# Designing a minibinder against Azospirillum acyl carrier protein

Acyl carrier proteins ferry growing fatty acid chains between enzymes. The target here is the one from Azospirillum, and the binder is a small protein of 86 residues.

Target sequence: MTTTQDLDHALVGLFETDLNVAVPSADTDLLEGGLLNSVTFVELVMLLEERFGVTVPIDDIEVEQFRTIHQIALFVGSLLADQRRVAAA

Starting binder sequence: QPPSSLFEYILLDIIDQIDDEDIREELKDKVYRYFREIEEEEEEPPDEEDEETYIERRREALQLMKEVLTAYRRAEEKRDERKKQQ

Folding the sequences together gives this model.
């Protein structure tokens, strides 16, 4: 079972390795600092789907879900939980 | 009130950074067409084909994201080539 703390660590690594963005902590504000802009946002969505096997509801995204890595981790965790319930049904 | 979706805003923001006016207009037309098609589908009762329609819309959105990123990267390469020649 994947915890939010495990997702926090995986996402920090993903930002550094795959997006080339060094994020000091899972609580760092990505939007105010410009670490996450429109280009890296689209790249992130595609990486999340590829890496975690989630389906991101791109037509129904709120900006606050992406303010910090921790918020992204919560978002991904909820998508994973929902997809396991739908798949088991 | 934000635009119709964050997704639309983000794609248009990337497109505005492309230095080629013809490419910007082409991609903006594709973005507007995608969202116009969603509006038209909301007017229809999509009961029996919701899953197939949703899957197809997802494919179109992903392809649109790839096209926009590819055009953005090409524009960056072109700009970098100009700088190197100066």
């Amino acid at each position: 079972m994947t915890t939010t703390q495990d997702l926090d660590h995986a996402l920090v690594g993903l930002f550094e390795t795959d997006l080339n963005v060094a994020v000091p902590s899972a609580d760092t504000d990505l939007l105010e600092g410009g670490l996450l802009n429109s280009v890296t946002f689209v790249e992130l969505v595609m990486l999340l789907e590829e890496r975690f096997g989630v389906t991101v509801p791109i037509d129904d995204i709120e900006v606050e879900q992406f303010r910090t890595i921790h918020q992204i981790a919560l978002f991904v965790g909820s998508l994973l939980a929902d997809q396991r319930r739908v798949a088991a049904a | 009130q934000p635009p119709s979706s964050l997704f639309e805003y983000i794609l248009l923001d990337i497109i505005d950074q492309i230095d080629d006016e013809d490419i910007r207009e082409e991609l903006k037309d594709k973005v507007y067409r995608y969202f116009r098609e969603i509006e038209e589908e909301e007017e229809e009762p999509p009961d029996e084909e919701d899953e197939e329609t949703y899957i197809e819309r997802r494919r179109e959105a992903l392809q649109l994201m790839k096209e926009v990123l590819t055009a953005y990267r090409r524009a960056e390469e072109k700009r970098d080539e100009r700088k190197k020649q100066q």

All the structures and binding outcomes below were computed, not measured, and any of them could be wrong.

In the starting model, the binder laid helices 1 and 3 against a target helix running from Ser38 to Glu49 and the loop around Ile58. From helix 1, the binder's Phe7, Ile10 and Ile14 offered greasy side chains to the target's Ile58, Phe41, Val39 and Val42, while Asp13 hydrogen-bonded to Ser38. From helix 3, Met65 and Leu69 covered Val42 and its neighbors, and Arg58 and Arg73 formed salt bridges with Glu49 and Glu43. Each mutant below is compared with the current lead, which at the outset is this design.

## D13Y/I14W

Both replacements sat on helix 1. Asp13 hydrogen-bonded to the target's Ser38, and Ile14 nestled against Ser38, Val39 and Val42. The mutant put large aromatic side chains in both places.

By the model's reckoning, the D13Y/I14W variant was a far weaker binder than the current lead, which stayed as it was. The model could not place the mutant reliably, so its contacts can't be read. One plausible reason is crowding, since both new side chains are much bulkier than the old ones.

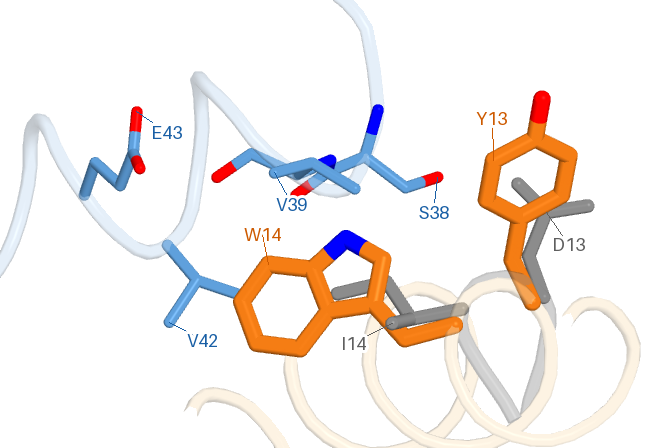
D13Y and I14W laid onto the earlier design's pose near target residues Ser38, Val39, Val42 and Glu43, with old side chains gray, new ones orange and the target's blue. Only one of the repeated predictions is pictured each time, with dashes for its possible hydrogen bonds; the discussion ignores those that don't recur across predictions.

## A61L/L69T

These two lay on helix 3. Ala61 touched the target's Ile58, and Leu69 rested on Val42 and Glu43. One replacement lengthened a greasy side chain; the other swapped a greasy one for a smaller, partly polar one.

Relative to the current lead, A61L/L69T made the predicted interaction stronger, and both replacements were carried forward. Leu61 kept its hold on Ile58, while Thr69 added Met46 to its contacts. Nearby, Phe7 now also reached Phe41 and Val42, though Leu6 let go of Ile61 and Val63. Leucine's larger greasy surface probably suits Ile58, but the pair was never separated, so neither replacement can claim the gain.

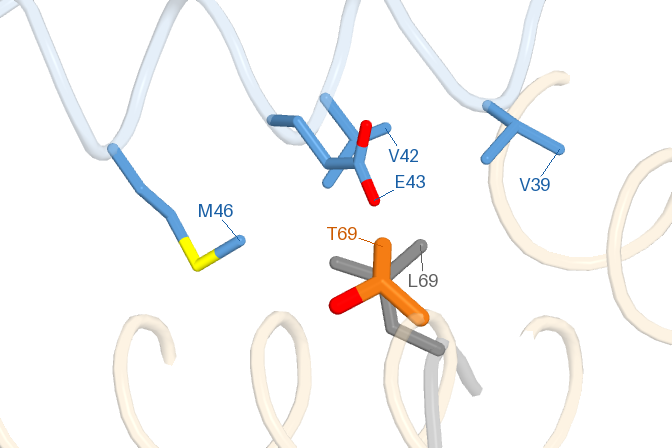
L69T beside target residues Val39, Val42, Glu43 and Met46.

## F7N/R58Q/Y72F

In the current lead, Phe7 filled a greasy patch formed by the target's Phe41, Val42 and Ile58. Arg58 paired with Glu49, touched Thr55 and hydrogen-bonded to the backbone of Val56. Tyr72 lay on Val39. The mutant changed all three.

With F7N/R58Q/Y72F introduced, what we saw was much looser predicted binding, and the lead was kept. Asn7 held only to Ile58, partly through a hydrogen bond to its backbone. Gln58 gave up the salt bridge for a hydrogen bond to Asp59, and Phe72 still covered Val39. Polar asparagine is likely a poor match for the greasy patch, although three changes came at once.

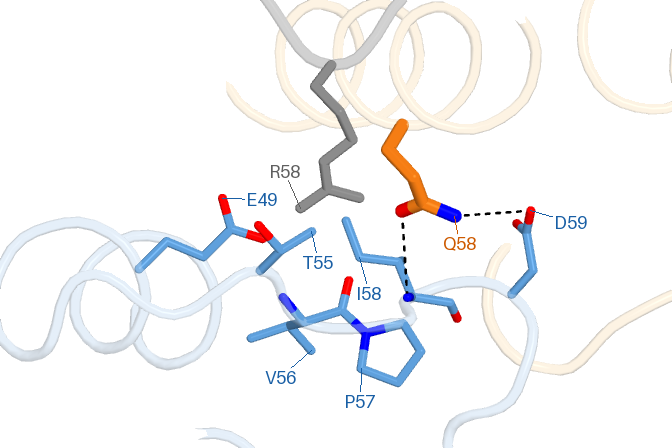
R58Q near target residues Glu49, Thr55, Val56, Pro57, Ile58 and Asp59.

## L11Y/R73K

Leu11, on helix 1, touched the target's Val42. Arg73, toward the end of helix 3, formed a salt bridge with Glu43. The replacements were a larger aromatic at the former and another positive charge at the latter.

As a result of L11Y/R73K, predicted affinity fell sharply, and the lead stood. Yet Tyr11 still met Val42, and Lys73 still paired with Glu43. The differences lay nearby: Phe7 traded Val42 for Val45, and Thr69 lost Glu43 and Met46. The bulk of Tyr11 may have unsettled these neighbors, but the contacts don't fully explain so large a drop.

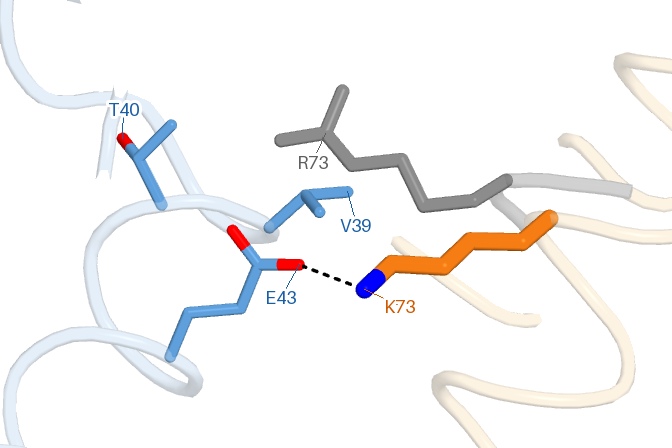
R73K near target residues Val39, Thr40 and Glu43.

## I10S/T69Y

Ile10 sat over the target's Ser38 and Phe41, and Thr69 touched Val42, Glu43 and Met46. This mutant made position 10 small and polar and position 69 large and aromatic.

As long as I10S/T69Y was included, the binder was expected to underperform the current lead, so neither was kept. Ser10 stayed near the same two residues. Tyr69 gained a hydrogen bond to Glu43 but lost Val42, and Arg73 lost its salt bridge with Glu43. A polar serine is probably less at home against Phe41 than a greasy side chain, though the two changes can't be told apart.

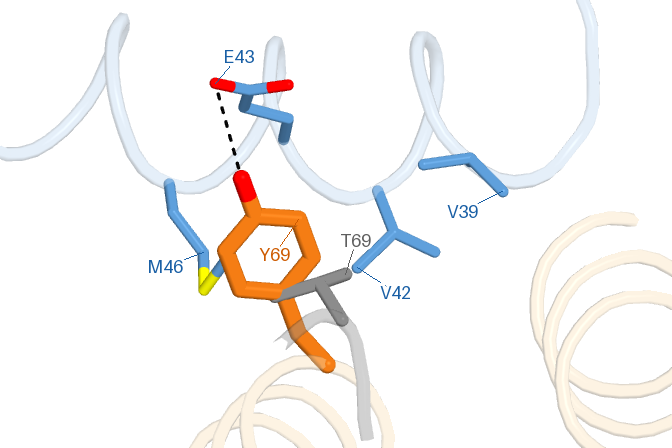
T69Y near target residues Val39, Val42, Glu43 and Met46.

## L6T/F7L

Leu6, at the start of helix 1, only grazed the target's Ile61. Its neighbor Phe7 was far more engaged, with Phe41, Val42 and Ile58. The mutant made the first polar and the second smaller but still greasy.

By the model's reckoning, the L6T/F7L variant was about as good a binder as the current lead, which was retained. Thr6 remained at the margin. Leu7 kept Ile58 but lost Phe41 and Val42, while the binder's Leu62 picked up Ile58. Leucine, unlike the asparagine tried earlier, is still greasy, which may be why the patch tolerated it.

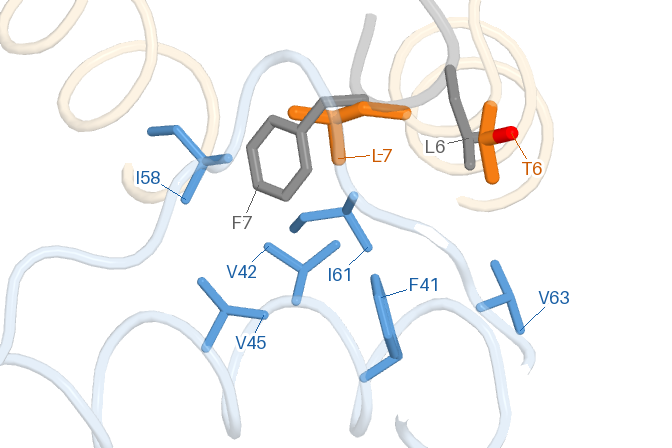
L6T and F7L near target residues Phe41, Val42, Val45, Ile58, Ile61 and Val63.

## I10V/M65Y/R73Y

Here Ile10, over Ser38 and Phe41, was trimmed slightly. Met65, which reached the target's Val42, Val45 and Met46 from helix 3, became tyrosine, as did Arg73, the partner of Glu43.

Relative to the current lead, I10V/M65Y/R73Y made the predicted interaction weaker, and the lead held its place. Val10 kept its contacts, and Tyr73 met Val39 and hydrogen-bonded to Glu43. Tyr65, however, lost Val45, and both Phe7 and Leu11 lost Val42. Tyrosine is bulkier and stiffer than methionine, so it may fit this greasy surface less well.

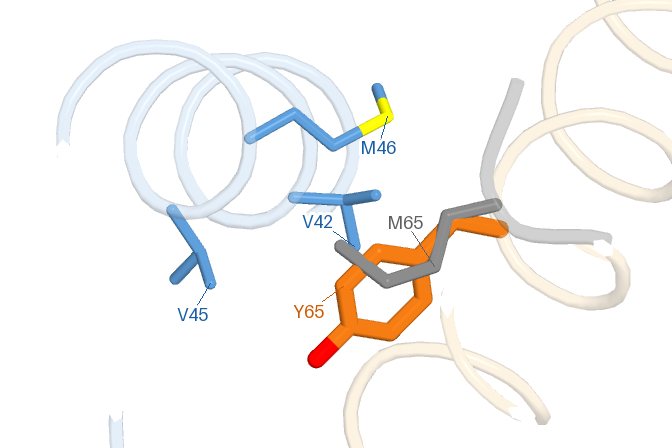
M65Y near target residues Val42, Val45 and Met46.

## R58I/L62V

Arg58 carried the salt bridge to the target's Glu49, along with its contacts to Thr55 and the Val56 backbone. One helical turn on, Leu62 made only marginal contact with Met46 and Glu49. Both positions received branched, greasy side chains.

With R58I/L62V introduced, what we saw was looser predicted binding, and the lead was unchanged. The binder's new Ile58 touched Thr55 and the target's own Ile58, while Val62 stayed marginal. The likeliest reason is that isoleucine has no charge to offer Glu49.

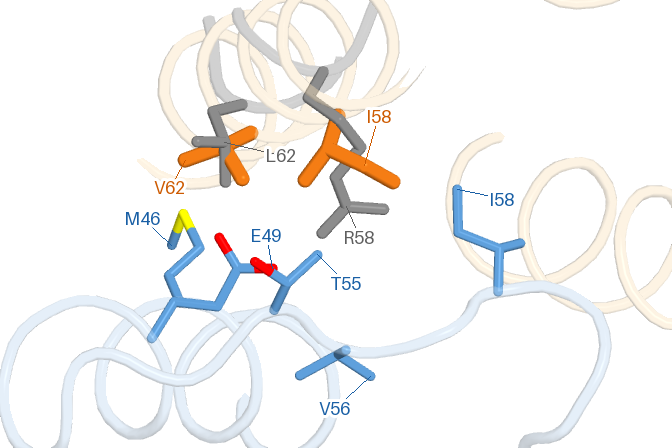
R58I and L62V near target residues Met46, Glu49, Thr55, Val56 and Ile58.

## R58Q/R73H/E77A

This mutant altered both helix 3 arginines, Arg58 at the target's Glu49 and Arg73 at Glu43. It also shortened Glu77, which had no steady contact with the target.

As a result of R58Q/R73H/E77A, predicted affinity decreased, and none of the three was adopted. Gln58 hydrogen-bonded to Asp59 instead of pairing with Glu49. His73 kept hold of Glu43, but through a hydrogen bond, and Ala77 touched nothing. Swapping two salt bridges for uncharged contacts may have cost some attraction.

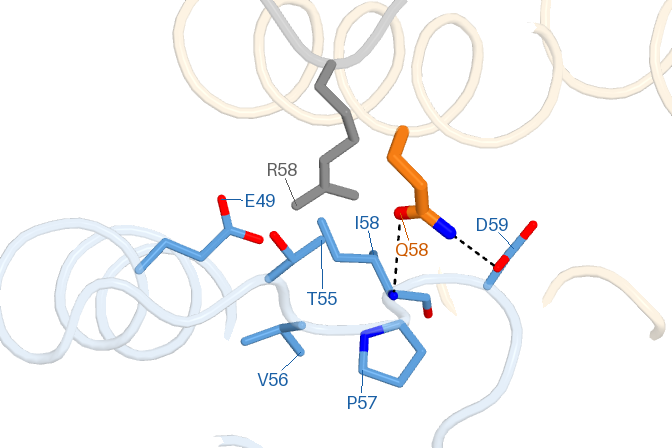
R58Q near target residues Glu49, Thr55, Val56, Pro57, Ile58 and Asp59.

## R58E/L61M/Y72V

Arg58 was changed again, this time to the opposite charge. Leu61, resting on the target's Ile58, became methionine, and Tyr72, lying on Val39, became valine.

As long as R58E/L61M/Y72V was included, the binder was predicted to underperform the current lead, which remained in place. Met61 and Val72 kept their partners. Glu58 still touched Thr55 but now sat close to Glu49, and two negative charges repel, which is a likely contributor.

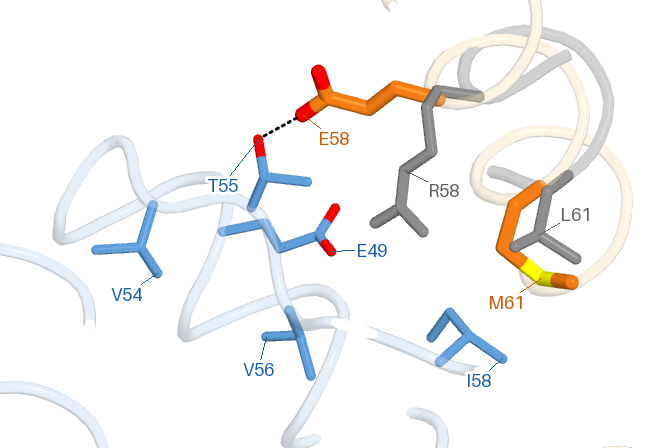
R58E and L61M near target residues Glu49, Val54, Thr55, Val56 and Ile58.

## Y72L/R73I

These adjacent replacements removed the ring of Tyr72, which covered the target's Val39, and the charge of Arg73, which paired with Glu43.

By the model's reckoning, the Y72L/R73I variant was a far weaker binder than the current lead, so the lead stayed. Leu72 had only a faint touch on Val39, and Ile73 found no steady partner. Thr69 also lost Glu43 and Met46. Isoleucine can neither pair with nor hydrogen-bond to Glu43 through its side chain, which probably hurt.

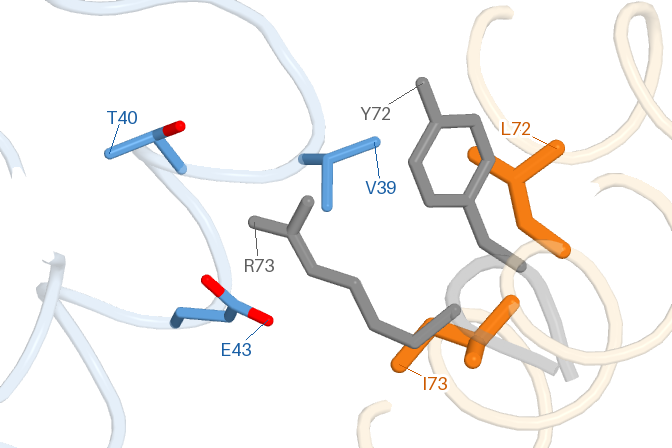
Y72L and R73I near target residues Val39, Thr40 and Glu43.

## I10A/R58Q/R73H

R58Q and R73H returned together, now with Ile10, the residue over the target's Ser38 and Phe41, cut back to alanine.

Relative to the current lead, I10A/R58Q/R73H made the predicted interaction neither clearly stronger nor weaker, and the lead was kept. Ala10 still touched both residues, Gln58 kept only Thr55, and His73 hydrogen-bonded to Glu43. Leu6 gained Phe41 and Ile61, which may have made up for some of the loss. Losing both arginines, then, is not always costly in the model.

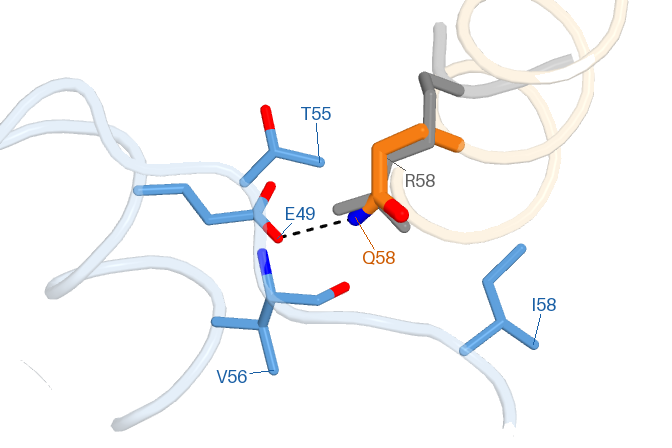
R58Q near target residues Glu49, Thr55, Val56 and Ile58.

## I14F/L62W

Ile14, set against the target's Ser38, Val39 and Val42, became phenylalanine. Leu62, at the edge near Met46 and Glu49, became tryptophan.

With I14F/L62W introduced, what we saw was much looser predicted binding, and neither was kept. On paper the contacts looked healthy: Phe14 kept all its partners, and Trp62 settled on Met46. But Asp13 lost its packing against Ser38, and Met65 lost Val45. Added bulk may have strained the fit, though the contacts alone don't account for the size of the drop.

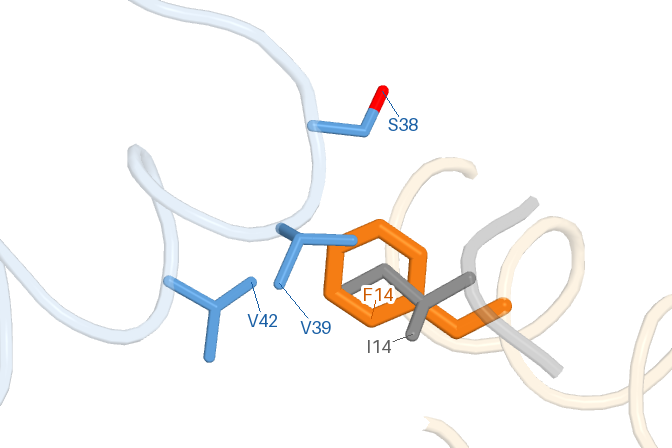
I14F near target residues Ser38, Val39 and Val42.

## F7Y/I10F

Both changes fell on the greasy face of helix 1. Phe7, against the target's Phe41, Val42 and Ile58, gained a hydroxyl, and Ile10, over Ser38 and Phe41, gained a ring.

As a result of F7Y/I10F, predicted affinity held, and the lead was not replaced. Tyr7 exchanged Val42 for Val45 and Ile61 and hydrogen-bonded to the backbone of Pro57. Phe10 kept its partners. Both new side chains are still largely greasy, which probably preserved the packing.

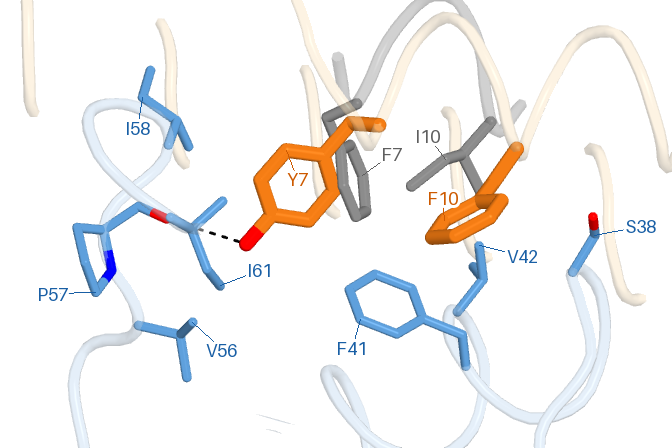
F7Y and I10F near target residues Ser38, Phe41, Val42, Val56, Pro57, Ile58 and Ile61.

## L62R/R73N

One positive charge was added and another removed. Leu62 sat loosely by the target's Met46 and Glu49; Arg73 held Glu43 through a salt bridge.

As long as L62R/R73N was included, the binder was expected to track the current lead closely, and the lead stayed. Arg62 formed a salt bridge with Glu49, and Asn73 kept a hydrogen bond to Glu43. The charge pair gained may have offset the one lost.

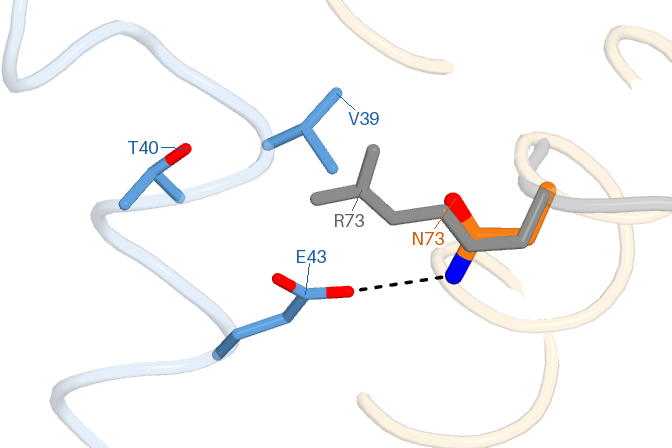
R73N near target residues Val39, Thr40 and Glu43.

## S5N/E42R/L62R

L62R came back, joined by two changes elsewhere. Ser5, just before helix 1, had no steady target contact. Glu42, on helix 2, sat close to the target's Asp59, negative against negative.

By the model's reckoning, the S5N/E42R/L62R variant was a stronger binder than the current lead, and all three replacements were carried forward. Asn5 hydrogen-bonded to Asp59, Arg42 formed a salt bridge with the same residue, and Arg62 paired with Glu49. Turning repulsion into attraction at Asp59 is a likely contributor, but the three were not tested separately.

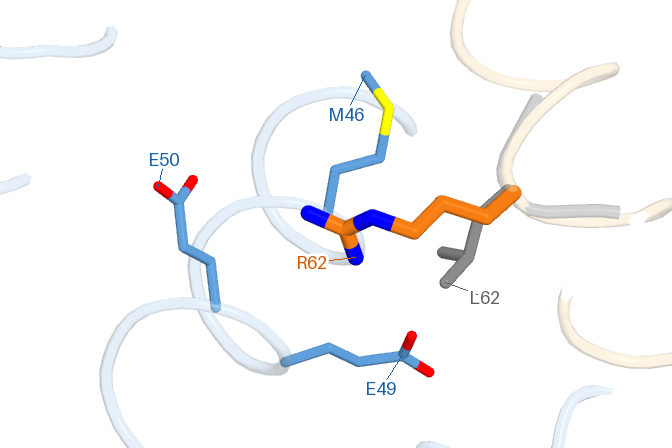
L62R near target residues Met46, Glu49 and Glu50.

## R58A/T69N

Against this new lead, Arg58, still bound to the target's Glu49, Thr55 and the Val56 backbone, was cut to alanine. Thr69, on Val42, Glu43 and Met46, became asparagine.

Relative to the current lead, R58A/T69N made the predicted interaction far weaker, and the lead survived. Ala58 scarcely reached Thr55, and Asn69 kept only Met46. Leu11 and Phe35 also lost their contacts with Val42 and Ile58. Alanine is too short and uncharged to replace arginine's links, a probable part of the loss.

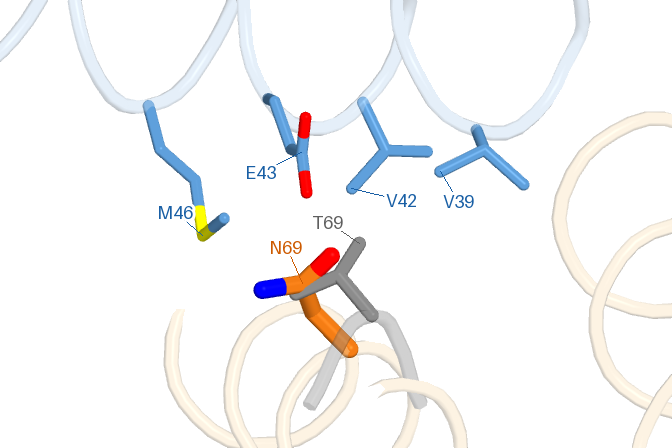
T69N near target residues Val39, Val42, Glu43 and Met46.

## The best design

The best design overall was therefore the starting binder with A61L, L69T, S5N, E42R and L62R, predicted to bind far more strongly than the start.

Best binder sequence: QPPSNLFEYILLDIIDQIDDEDIREELKDKVYRYFREIEEEREEPPDEEDEETYIERRRELRQLMKEVTTAYRRAEEKRDERKKQQ

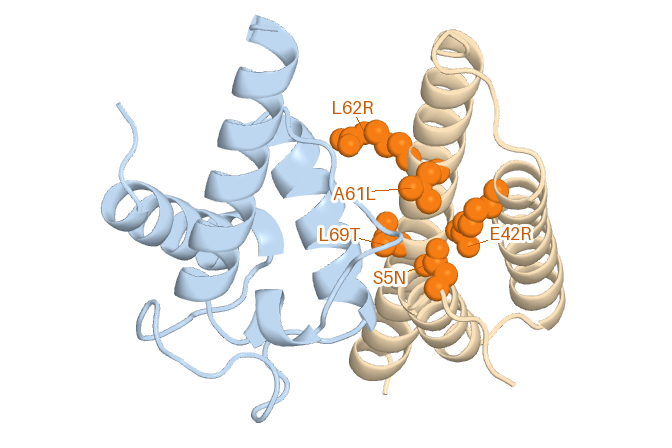
The whole complex, with the target pale blue, the binder pale orange, and the side chains that differ from the start shown as orange spheres.

## What this target wants from a binder

The predictions favor a greasy core framed by positive charge. On helix 1, position 7 wants a greasy side chain for Phe41 and Ile58: phenylalanine, leucine and tyrosine all served, while asparagine appeared in a much weaker mutant. Position 10 tolerated alanine and phenylalanine, so size matters less there. Positions 11 and 14 are best left as leucine and isoleucine, since every larger aromatic tried there came with a large loss.

On helix 3, leucine at 61, methionine at 65, threonine at 69 and tyrosine at 72 are the safest choices. Their alternatives appeared only in weaker mutants, always alongside other changes.

Around that core, the target shows Glu43, Glu49 and Asp59. Arginine suits positions 42, 58 and 62. At 58, every substitute arrived with a loss except glutamine, which once broke even. Position 73 needs something that can engage Glu43; arginine is the safe choice, though histidine and asparagine each appeared in a mutant that held level. What to avoid is negative charge near Glu49 or Asp59, a purely greasy side chain facing Glu43, and extra bulk where helix 1 meets Val39 and Val42. Because most changes were tested in company, these are leanings, not rules.